# Binder design against a PemK family protein

The target is a PemK family protein from Archaea.

Target sequence: MAYAQGSVVIAPATFKRGQRPYLVVSNADRPFFGDRYTVAVITSTERDDAVPIAERSLTEGELKTYPSYVSPWSLHVFPEQDIVKRVAQVDTGTMRTVADRIQAFTRVL

Starting minibinder sequence: SIEELAKIFLKDPQAVELFLDDLHDIAVFAVLVKGSDEADAKKDYNEIKSILKEAAKDEKKSVELVAEVFKKEDEFFEKNGITDKEYNEYWN

In silico complex, binder last:
């Protein structure tokens, strides 16, 4: 089973025990799709350049709190076995904004 | 371990901010789901934040201060009725 781009998934937190939501930003063209996923952190903390997720930003499912925020500079790679479950799907418009912000932070200067 | 985390927090401001983002998520949960007072939760969050920021710049006390951060976090969860299960599964 593969997690499509725009899935909100639950996976382990980095610096403490427990789990947290992440946004799958990788698409089916990613090498090792289905086994590895590139994700961005989702938090309740509003920061410059974070992308808001409101209830209307989800085409399926829900988050625990709103608004939530995607941190496009905070990218991780998870193996499929570390992902606990999918809880939501983000709409295409919000995904474009996230992808544009990732590109802005990775373009050659 | 607390010792390893203290070393990370001394070197990596991003790690400090990610830890604080996780704590902020729990504080928001306390207010919106558990019905805790917003001003009180913010005060507790800011106290822990201050201790962690000190831990990140005081190499000699960093282990002691990180241990205090986790103690204060536990006290926050107890005060607000957040169980171990909720702490470990907040987003699940």
């Amino acid at each position: 089973m593969a997690y499509a781009q725009g899935s909100v998934v639950i996976a382990p937190a980095t610096f403490k025990r427990g789990q947290r939501p992440y946004l799958v930003v990788s698409n089916a063209d990613r090498p090792f799709f289905g086994d590895r996923y590139t994700v961005a952190v989702i938090t309740s903390t509003e920061r410059d350049d974070a992308v808001p997720i409101a209830e209307r930003s989800l085409t399926e499912g829900e988050l625990k709190t709103y608004p939530s925020y995607v941190s496009p500079w905070s990218l991780h790679v998870f193996p499929e076995q570390d992902i606990v479950k999918r809880v939501a799907q983000v709409d295409t418009g919000t995904m474009r904004t996230v992808a544009d912000r990732i590109q802005a932070f990775t373009r050659v200067l | 371990s607390i010792e390893e985390l203290a070393k990370i927090f001394l070197k990596d401001p991003q790690a400090v901010e990610l830890f604080l983002d996780d704590l902020h998520d729990i504080a928001v949960f306390a207010v919106l789901v558990k019905g805790s007072d917003e001003a009180d939760a913010k005060k507790d969050y800011n106290e822990i934040k201050s201790i962690l920021k000190e831990a990140a710049k005081d190499e000699k006390k960093s282990v002691e201060l990180v241990a205090e951060v986790f103690k204060k976090e536990d006290e926050f969860f107890e005060k607000n009725g957040i169980t171990d299960k909720e702490y470990n599964e907040y987003w699940n």

Every structure and binding outcome described here comes from computation rather than experiment.

## Design 1: Leu18Glu, His24Leu, Tyr90Asn

The reference, meaning the best design so far, is initially the starting binder. Its Leu18 rests against target Phe15, its His24 hydrogen-bonds to target Ser44, and its Tyr90 grazes target Lys64 and Thr65. Do these replacements favour or disfavour binding?

Prediction: They disfavour binding. No reliable bound structure emerges. Placing a charge beside the target's aromatic ring may be costly, but the replacements are not separated here.

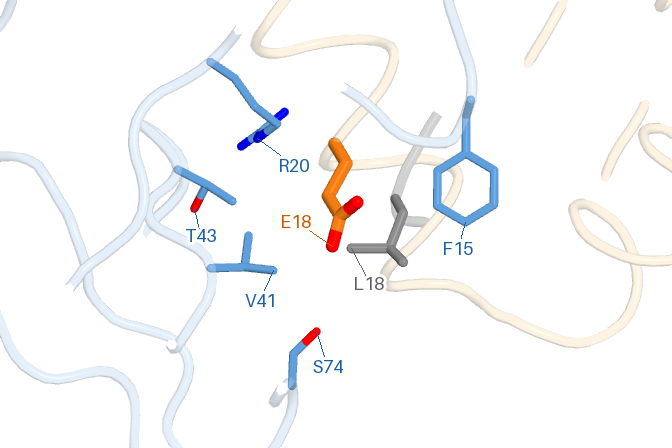
Leu18Glu near target Phe15, Arg20 and Val41, with the old side chain gray, the new one orange and target residues blue. The close-ups each come from a single predicted structure, whose polar contacts are dashed; the text follows the consensus of the predictions, so the two can differ.

## Design 2: Ala15Val, Glu73Ala

Binder Ala15 touches target Phe15, while binder Glu73 only brushes target Lys16. Do these replacements damage the interface?

Prediction: No, binding likely holds. Val15 keeps the contact with target Phe15, suggesting room for a slightly larger nonpolar side chain. Neither replacement is carried forward.

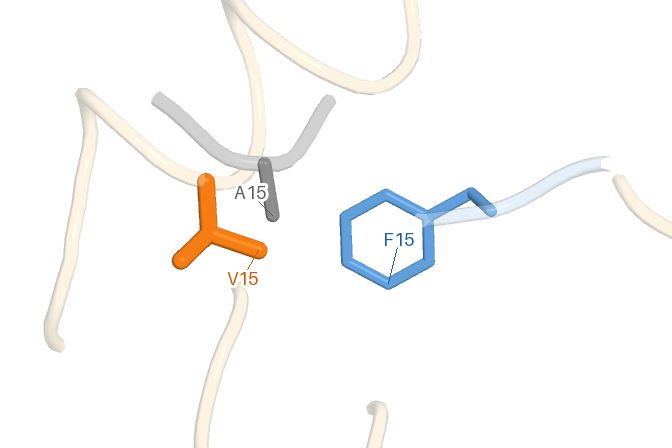
Ala15Val beside target Phe15.

## Design 3: Asp21Glu, His24Glu, Ile26Val

Binder Asp21 touches target Thr43, hydrogen-bonds to Thr45 and forms a salt bridge with Arg47. Binder His24 bonds to target Ser44, and binder Ile26 grazes target Lys16. Does this variant bind less well than the reference?

Prediction: Yes, far less well. The binder cannot be placed with confidence. The longer acid at position 21 may fit poorly, and another nearby may add repulsion.

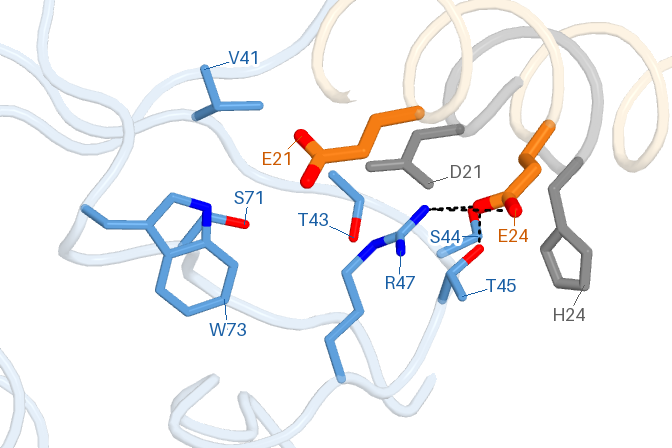
Asp21Glu and His24Glu with target Thr43, Ser44, Thr45 and Arg47.

## Design 4: Asp21Thr, Asp25Leu

Binder Asp21 pairs with target Arg47, while binder Asp25 pairs with target Arg20 and hydrogen-bonds to the backbone and side chain of Ser44. Does this variant lose or gain affinity?

Prediction: It loses a great deal of affinity. There is no dependable structure to inspect, but removing both acids plausibly deprives the target's arginines of charge partners.

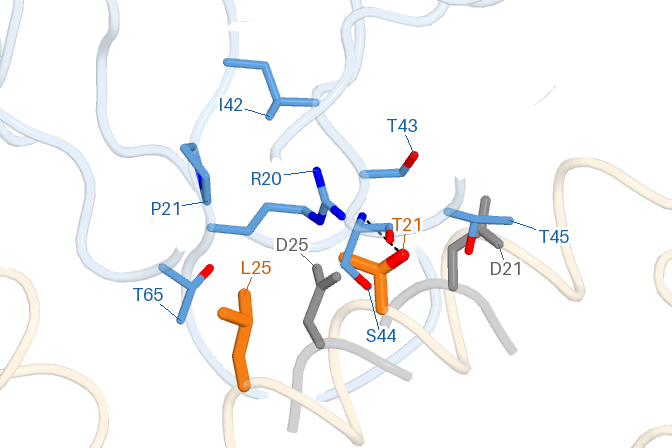
Asp21Thr and Asp25Leu near target Arg20, Thr43, Ser44 and Thr45.

## Design 5: Ile26Gln, Ala39Lys

Binder Ile26 scarcely reaches target Lys16, and binder Ala39, on helix 3, has no lasting target contact. What is the net effect of replacing them?

Prediction: Essentially no net effect on binding. Gln26 and Lys39 are just as peripheral as the residues they replace, which probably explains the tolerance. The reference is unchanged.

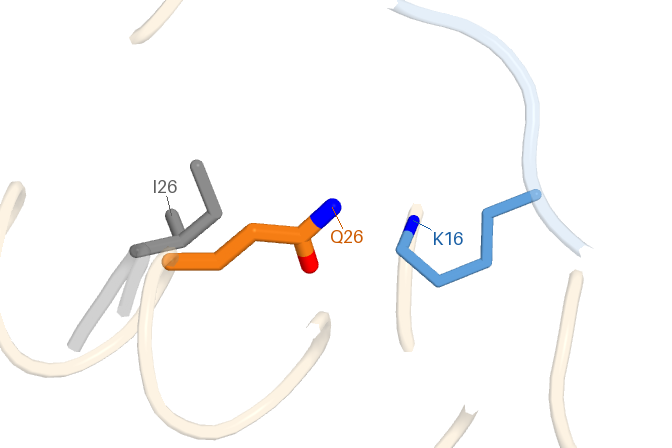
Ile26Gln beside target Lys16.

## Design 6: His24Leu

Binder His24, on helix 2, lies against target Ser44 and hydrogen-bonds to it. Does leucine here favour or disfavour binding?

Prediction: It disfavours binding. The bound arrangement is uncertain, but leucine's side chain cannot hydrogen-bond, so it probably suits the target's hydroxyl poorly. This replacement may also contribute to the loss in design 1.

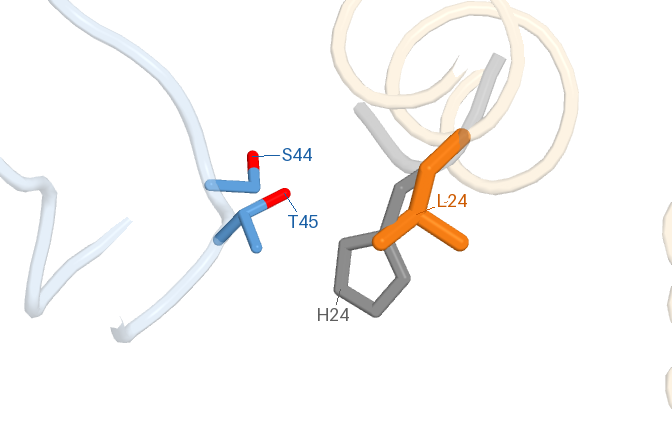
His24Leu with target Ser44 and Thr45.

## Design 7: Asp22Glu

Binder Asp22, on helix 2, touches target Lys16 and forms a salt bridge with Arg20. Does replacing it with glutamate damage the interface?

Prediction: No, it likely benefits binding greatly. Glu22 keeps the salt bridge, nestles against the target loop from Ala13 to Lys16, and hydrogen-bonds to the backbone of Thr14, Phe15 and Lys16. The extra methylene apparently brings the carboxylate within reach of the loop's amide groups. Binder Ile26 and Glu73 also settle against target Lys16. This design becomes the reference.

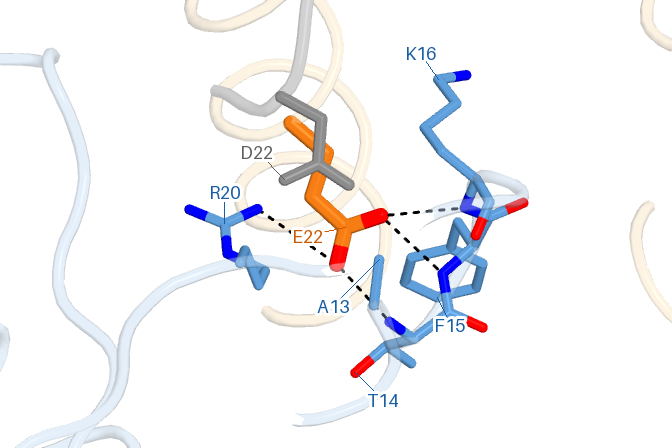
Asp22Glu with target Ala13, Thr14, Phe15, Lys16 and Arg20.

## Design 8: Glu22Asp, Asn46Asp, Glu73Gln

Binder Glu22 holds the target loop's backbone, binder Glu73 pairs with target Lys16, and binder Asn46 makes no stable target contact. Does this variant bind less well than the reference?

Prediction: Yes, much less well. Asp22 retains only the salt bridge to target Arg20, and neither Asp46 nor Gln73 engages the target. Given design 7, shortening the acid probably explains much of the loss.

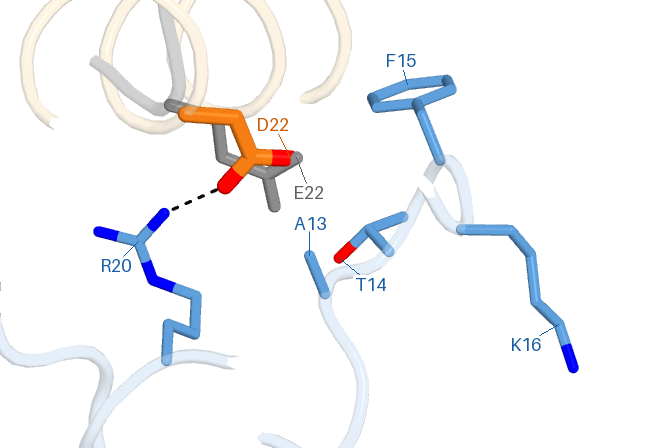
Glu22Asp beside target Ala13 to Lys16 and Arg20.

## Design 9: Glu22Pro

Binder Glu22 links the backbone of target Thr14, Phe15 and Lys16 with the charge of Arg20. Does the proline variant lose or gain affinity?

Prediction: It loses affinity sharply. Pro22 touches target Lys16 and Arg20, but the hydrogen bonds and salt bridge are gone. The missing carboxylate is the likely cause, and proline may also strain helix 2.

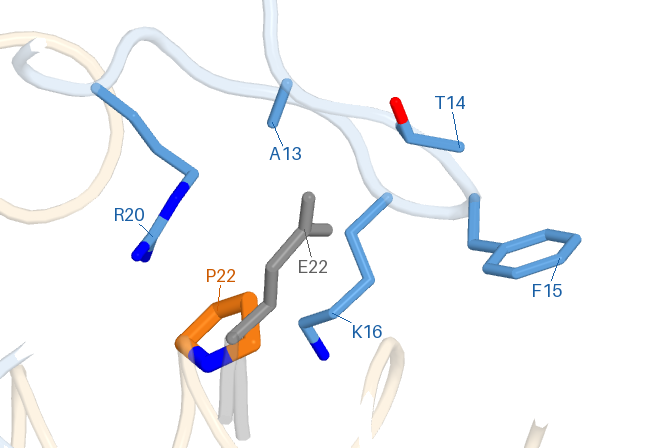
Glu22Pro near target Thr14, Phe15, Lys16 and Arg20.

## Design 10: Phe19Leu

Binder Phe19, on helix 2, leans on target Phe15 and Lys16. What is the net effect of putting leucine here?

Prediction: A large net loss in binding. Leu19 still meets target Phe15 but no longer Lys16, and some helix 5 contacts shift. Hydrophobicity alone seems insufficient: the broad aromatic ring may be needed to span both target residues.

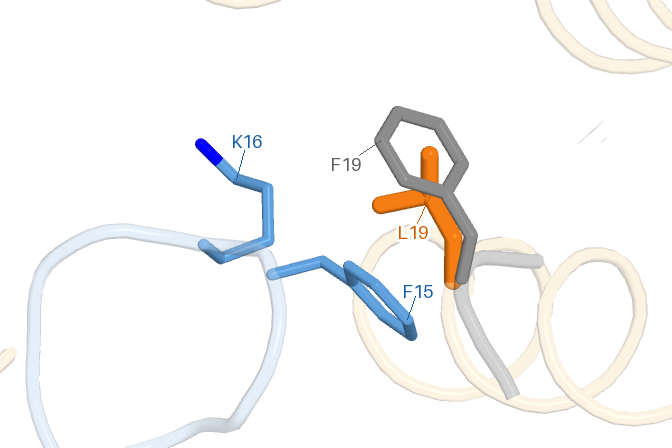
Phe19Leu with target Phe15 and Lys16.

## Design 11: Gln14Leu, Glu22Asp, Glu73Arg

Binder Gln14 skims target Trp73 and Ser74, binder Glu22 bonds to the target loop, and binder Glu73 pairs with target Lys16. Do these replacements favour or disfavour binding?

Prediction: They strongly disfavour binding. Leu14 remains marginal, and Asp22 keeps only its bridge to target Arg20. Arg73 reaches target Arg17 and the Phe15 backbone, but binder Ala15 and Leu18 lose contact with that phenylalanine. A looser hold on the loop probably outweighs the additions.

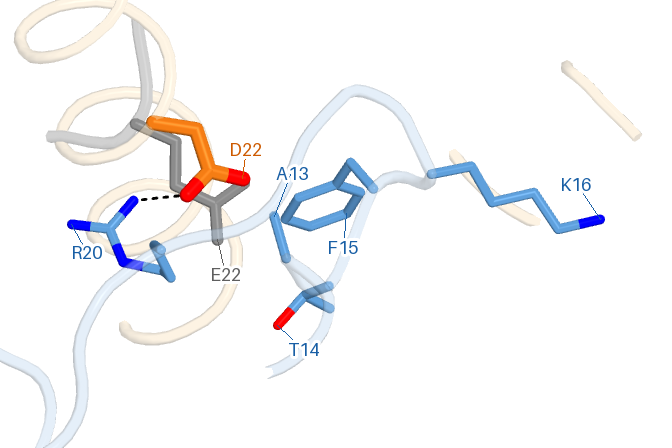
Glu22Asp with target Thr14, Phe15, Lys16 and Arg20.

## Design 12: Glu22Asp, Ile26Asn, Glu73Arg

Binder Glu22, Ile26 and Glu73 all contact target Lys16, with Glu22 also bonding along the loop's backbone. Do these replacements damage the interface?

Prediction: Yes, binding likely suffers. Asp22 again holds only target Arg20, Asn26 loses contact, and Arg73 just grazes target Phe15 and Arg17. Releasing the loop is the likely cost. The contacts do not explain why the drop is smaller than in designs 8 and 11.

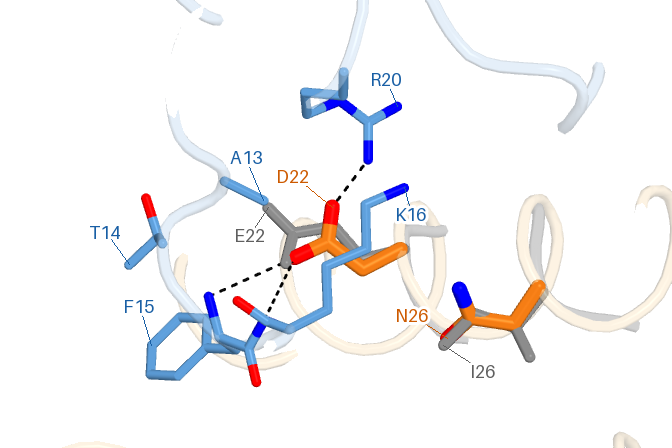
Glu22Asp and Ile26Asn near target Ala13 to Lys16 and Arg20.

## Design 13: Leu32Gln, Tyr90Trp

Binder Leu32, on helix 2, touches target Thr65. Binder Tyr90, on helix 5, rests against target Lys64 and hydrogen-bonds to it through its own backbone. Does this variant bind less well than the reference?

Prediction: No, it binds better. Gln32 hydrogen-bonds to target Thr65 and the Lys64 backbone, while Trp90 covers both residues. An amide may suit this polar loop, and the larger ring offers more surface, but neither can be credited alone. Both enter the reference.

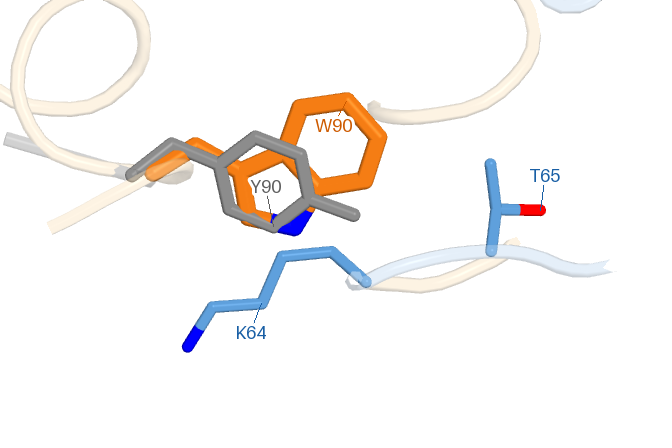
Tyr90Trp beside target Lys64 and Thr65.

## Design 14: Phe9Leu, Asp25Asn

Binder Phe9, on helix 1, contacts target Phe15, and binder Asp25 connects target Arg20 and Ser44. Does this variant lose or gain affinity?

Prediction: It loses affinity by a wide margin. Leu9 falls out of contact, and Asn25 only brushes target Arg20. Binder Asp21 takes up target Arg20 and Ser44, giving up its bond to Thr45. Both the lost charge and the lost ring may matter.

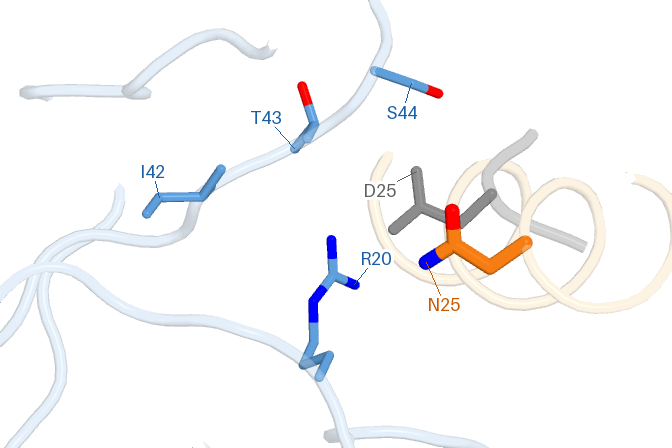
Asp25Asn with target Arg20, Ile42, Thr43 and Ser44.

## Design 15: Glu73Ser, Phe77Asp, Asn92Gln

On binder helix 4, Glu73 pairs with target Lys16, while Phe77 has no persistent target contact. The backbone of binder Asn92 bonds to target Lys85. What is the net effect of these replacements?

Prediction: A net gain in binding. Asp77 now supplies the salt bridge to target Lys16, and Ser73 hydrogen-bonds to that lysine. Gln92 bonds to target Gln19 and lies against Lys85, and binder Trp91 gains a bond to the target Gln19 backbone. The richer polar network probably helps, though individual contributions are unresolved. This design becomes the reference.

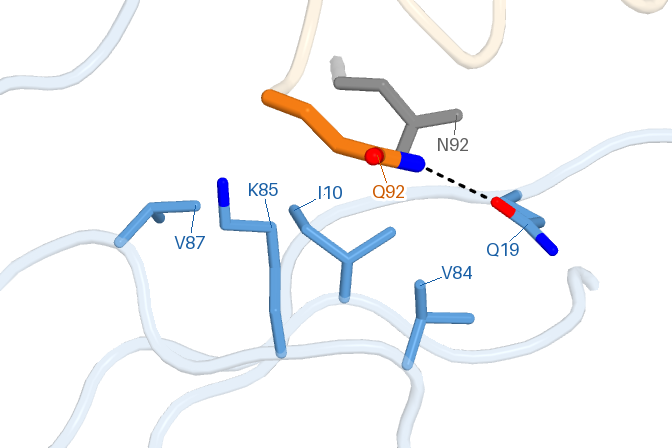
Asn92Gln near target Ile10, Gln19, Val84 and Lys85.

## Design 16: Phe9Ile, Asp21Tyr, His24Thr

Binder Phe9 touches target Phe15, binder Asp21 engages target Thr43, Thr45 and Arg47, and binder His24 bonds to target Ser44 and Thr45. Do these replacements favour or disfavour binding?

Prediction: They heavily disfavour binding. Ile9 loses contact and Thr24 hardly reaches the target. Tyr21 rests on target Thr43 and Thr45 without the hydrogen bond or salt bridge, suggesting that bulk is a poor substitute for polar pairing.

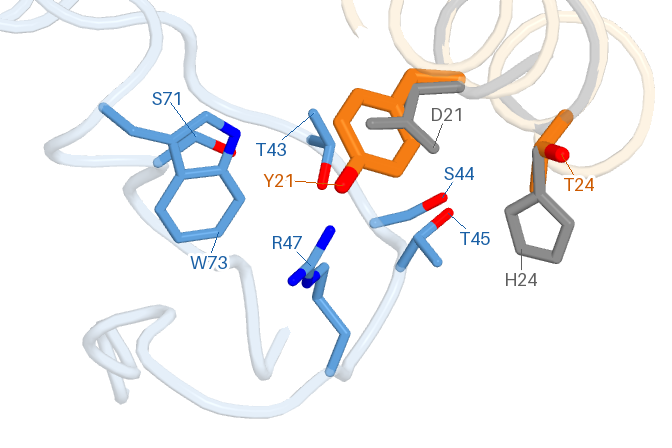
Asp21Tyr and His24Thr with target Thr43, Ser44, Thr45 and Arg47.

## Design 17: Glu17Arg, Glu22Ala, His24Tyr

Binder Glu17 forms a salt bridge with target Arg47, binder Glu22 holds the backbone around target Phe15, and binder His24 bonds to target Ser44 and Thr45. Do these replacements damage the interface?

Prediction: Yes, binding likely suffers severely. No trustworthy complex is obtained. Binder Arg17 may repel target Arg47, alanine cannot reproduce the carboxylate's hydrogen bonds, and tyrosine may crowd its site.

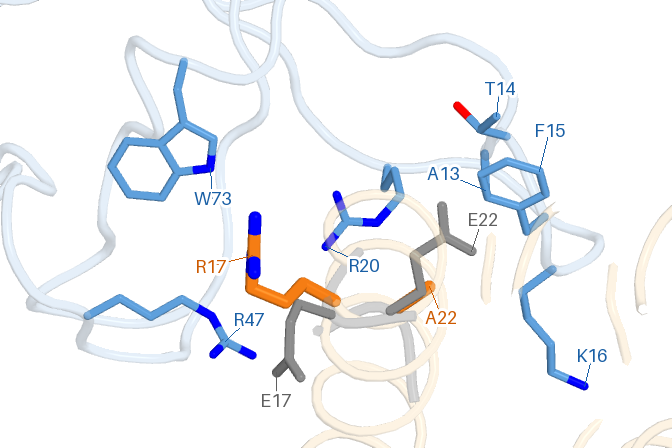
Glu22Ala and Glu17Arg near target Ala13 to Lys16, Arg20 and Arg47.

## Design 18: Leu5Phe, Ala15Gly

Binder Leu5 and Ala15 meet target Phe15 from helices 1 and 2. Does this variant bind less well than the reference?

Prediction: Yes, less well. Phe5 makes no lasting contact, and Gly15 only skims the target's ring. The nonpolar pocket probably fits less snugly, and glycine may also loosen the helix.

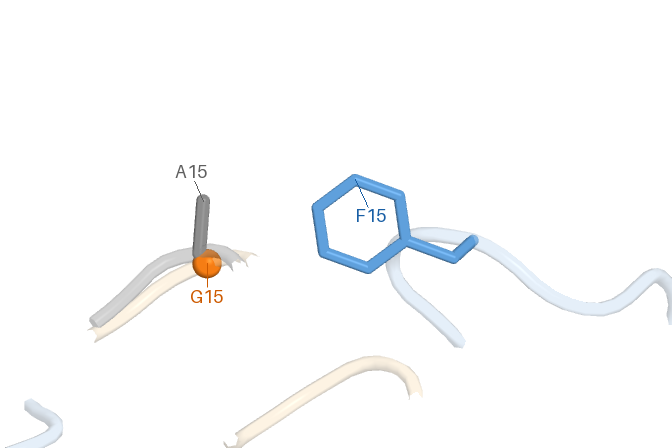
Ala15Gly beside target Phe15.

## Design 19: Val28Trp, Asp77Arg, Gln92Ile

Binder Val28 touches target Thr65, binder Asp77 pairs with target Lys16, and binder Gln92 bonds to target Gln19. Does this variant lose or gain affinity?

Prediction: It loses affinity. Trp28 reaches target Ser44 and the Tyr66 backbone, Arg77 bonds to the target Arg17 backbone, and Ile92 sits against target Ile10, Val84 and Lys85. These contacts apparently fail to offset the lost polar pairings, including the bond from binder Gln32 to target Thr65. The reference stands.

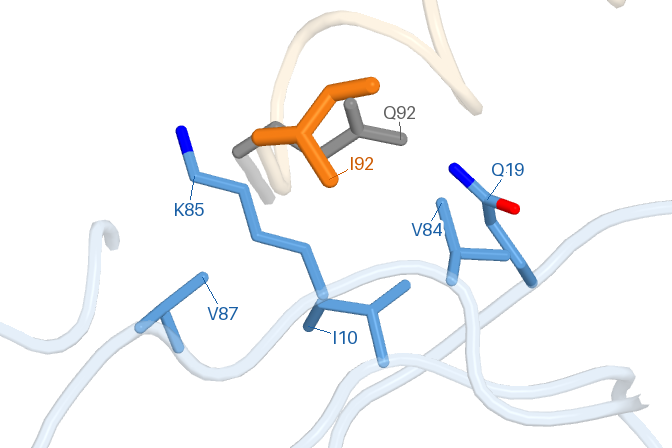
Gln92Ile with target Ile10, Gln19, Val84 and Lys85.

## What does this target want from a binder?

Design 15 is the best overall and is predicted to bind far better than the start. It carries Asp22Glu, Leu32Gln, Glu73Ser, Phe77Asp, Tyr90Trp and Asn92Gln.

Final sequence: SIEELAKIFLKDPQAVELFLDELHDIAVFAVQVKGSDEADAKKDYNEIKSILKEAAKDEKKSVELVAEVFKKSDEFDEKNGITDKEYNEWWQ

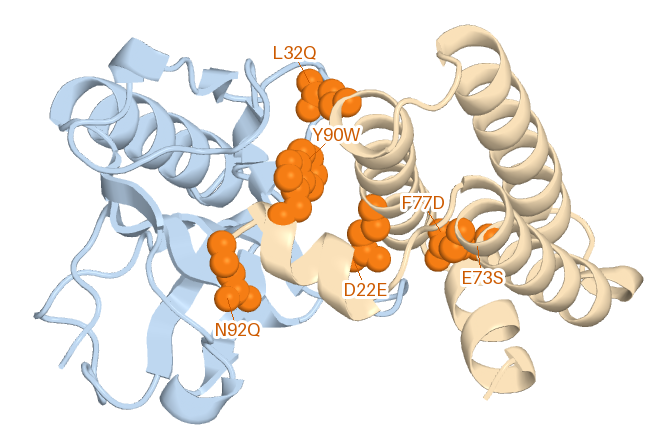
The final complex, with the target pale blue, the binder pale orange and side chains that differ from the start as orange spheres.

The predictions favour an acidic face on binder helix 2. The clearest preference is glutamate at position 22, long enough to reach the backbone of target Thr14 to Lys16. Binder Glu17, Asp21 and Asp25 complement target Arg47 and Arg20, though their support comes from combined replacements. Histidine at 24 supplies hydrogen bonds to target Ser44 and Thr45.

They also favour a fitted nonpolar pocket around target Phe15, built from binder Leu5, Phe9, Ala15, Leu18 and an aromatic Phe19. At the edges, binder Gln32 and Trp90 together suit target Lys64 and Thr65, while binder Ser73, Asp77 and Gln92 as a group offer polar partners to target Lys16 and Gln19.

The predictions argue against shortening or removing the acid at binder position 22, placing leucine at 19 or 24, and combinations that strip away acids or put arginine near the target's basic residues.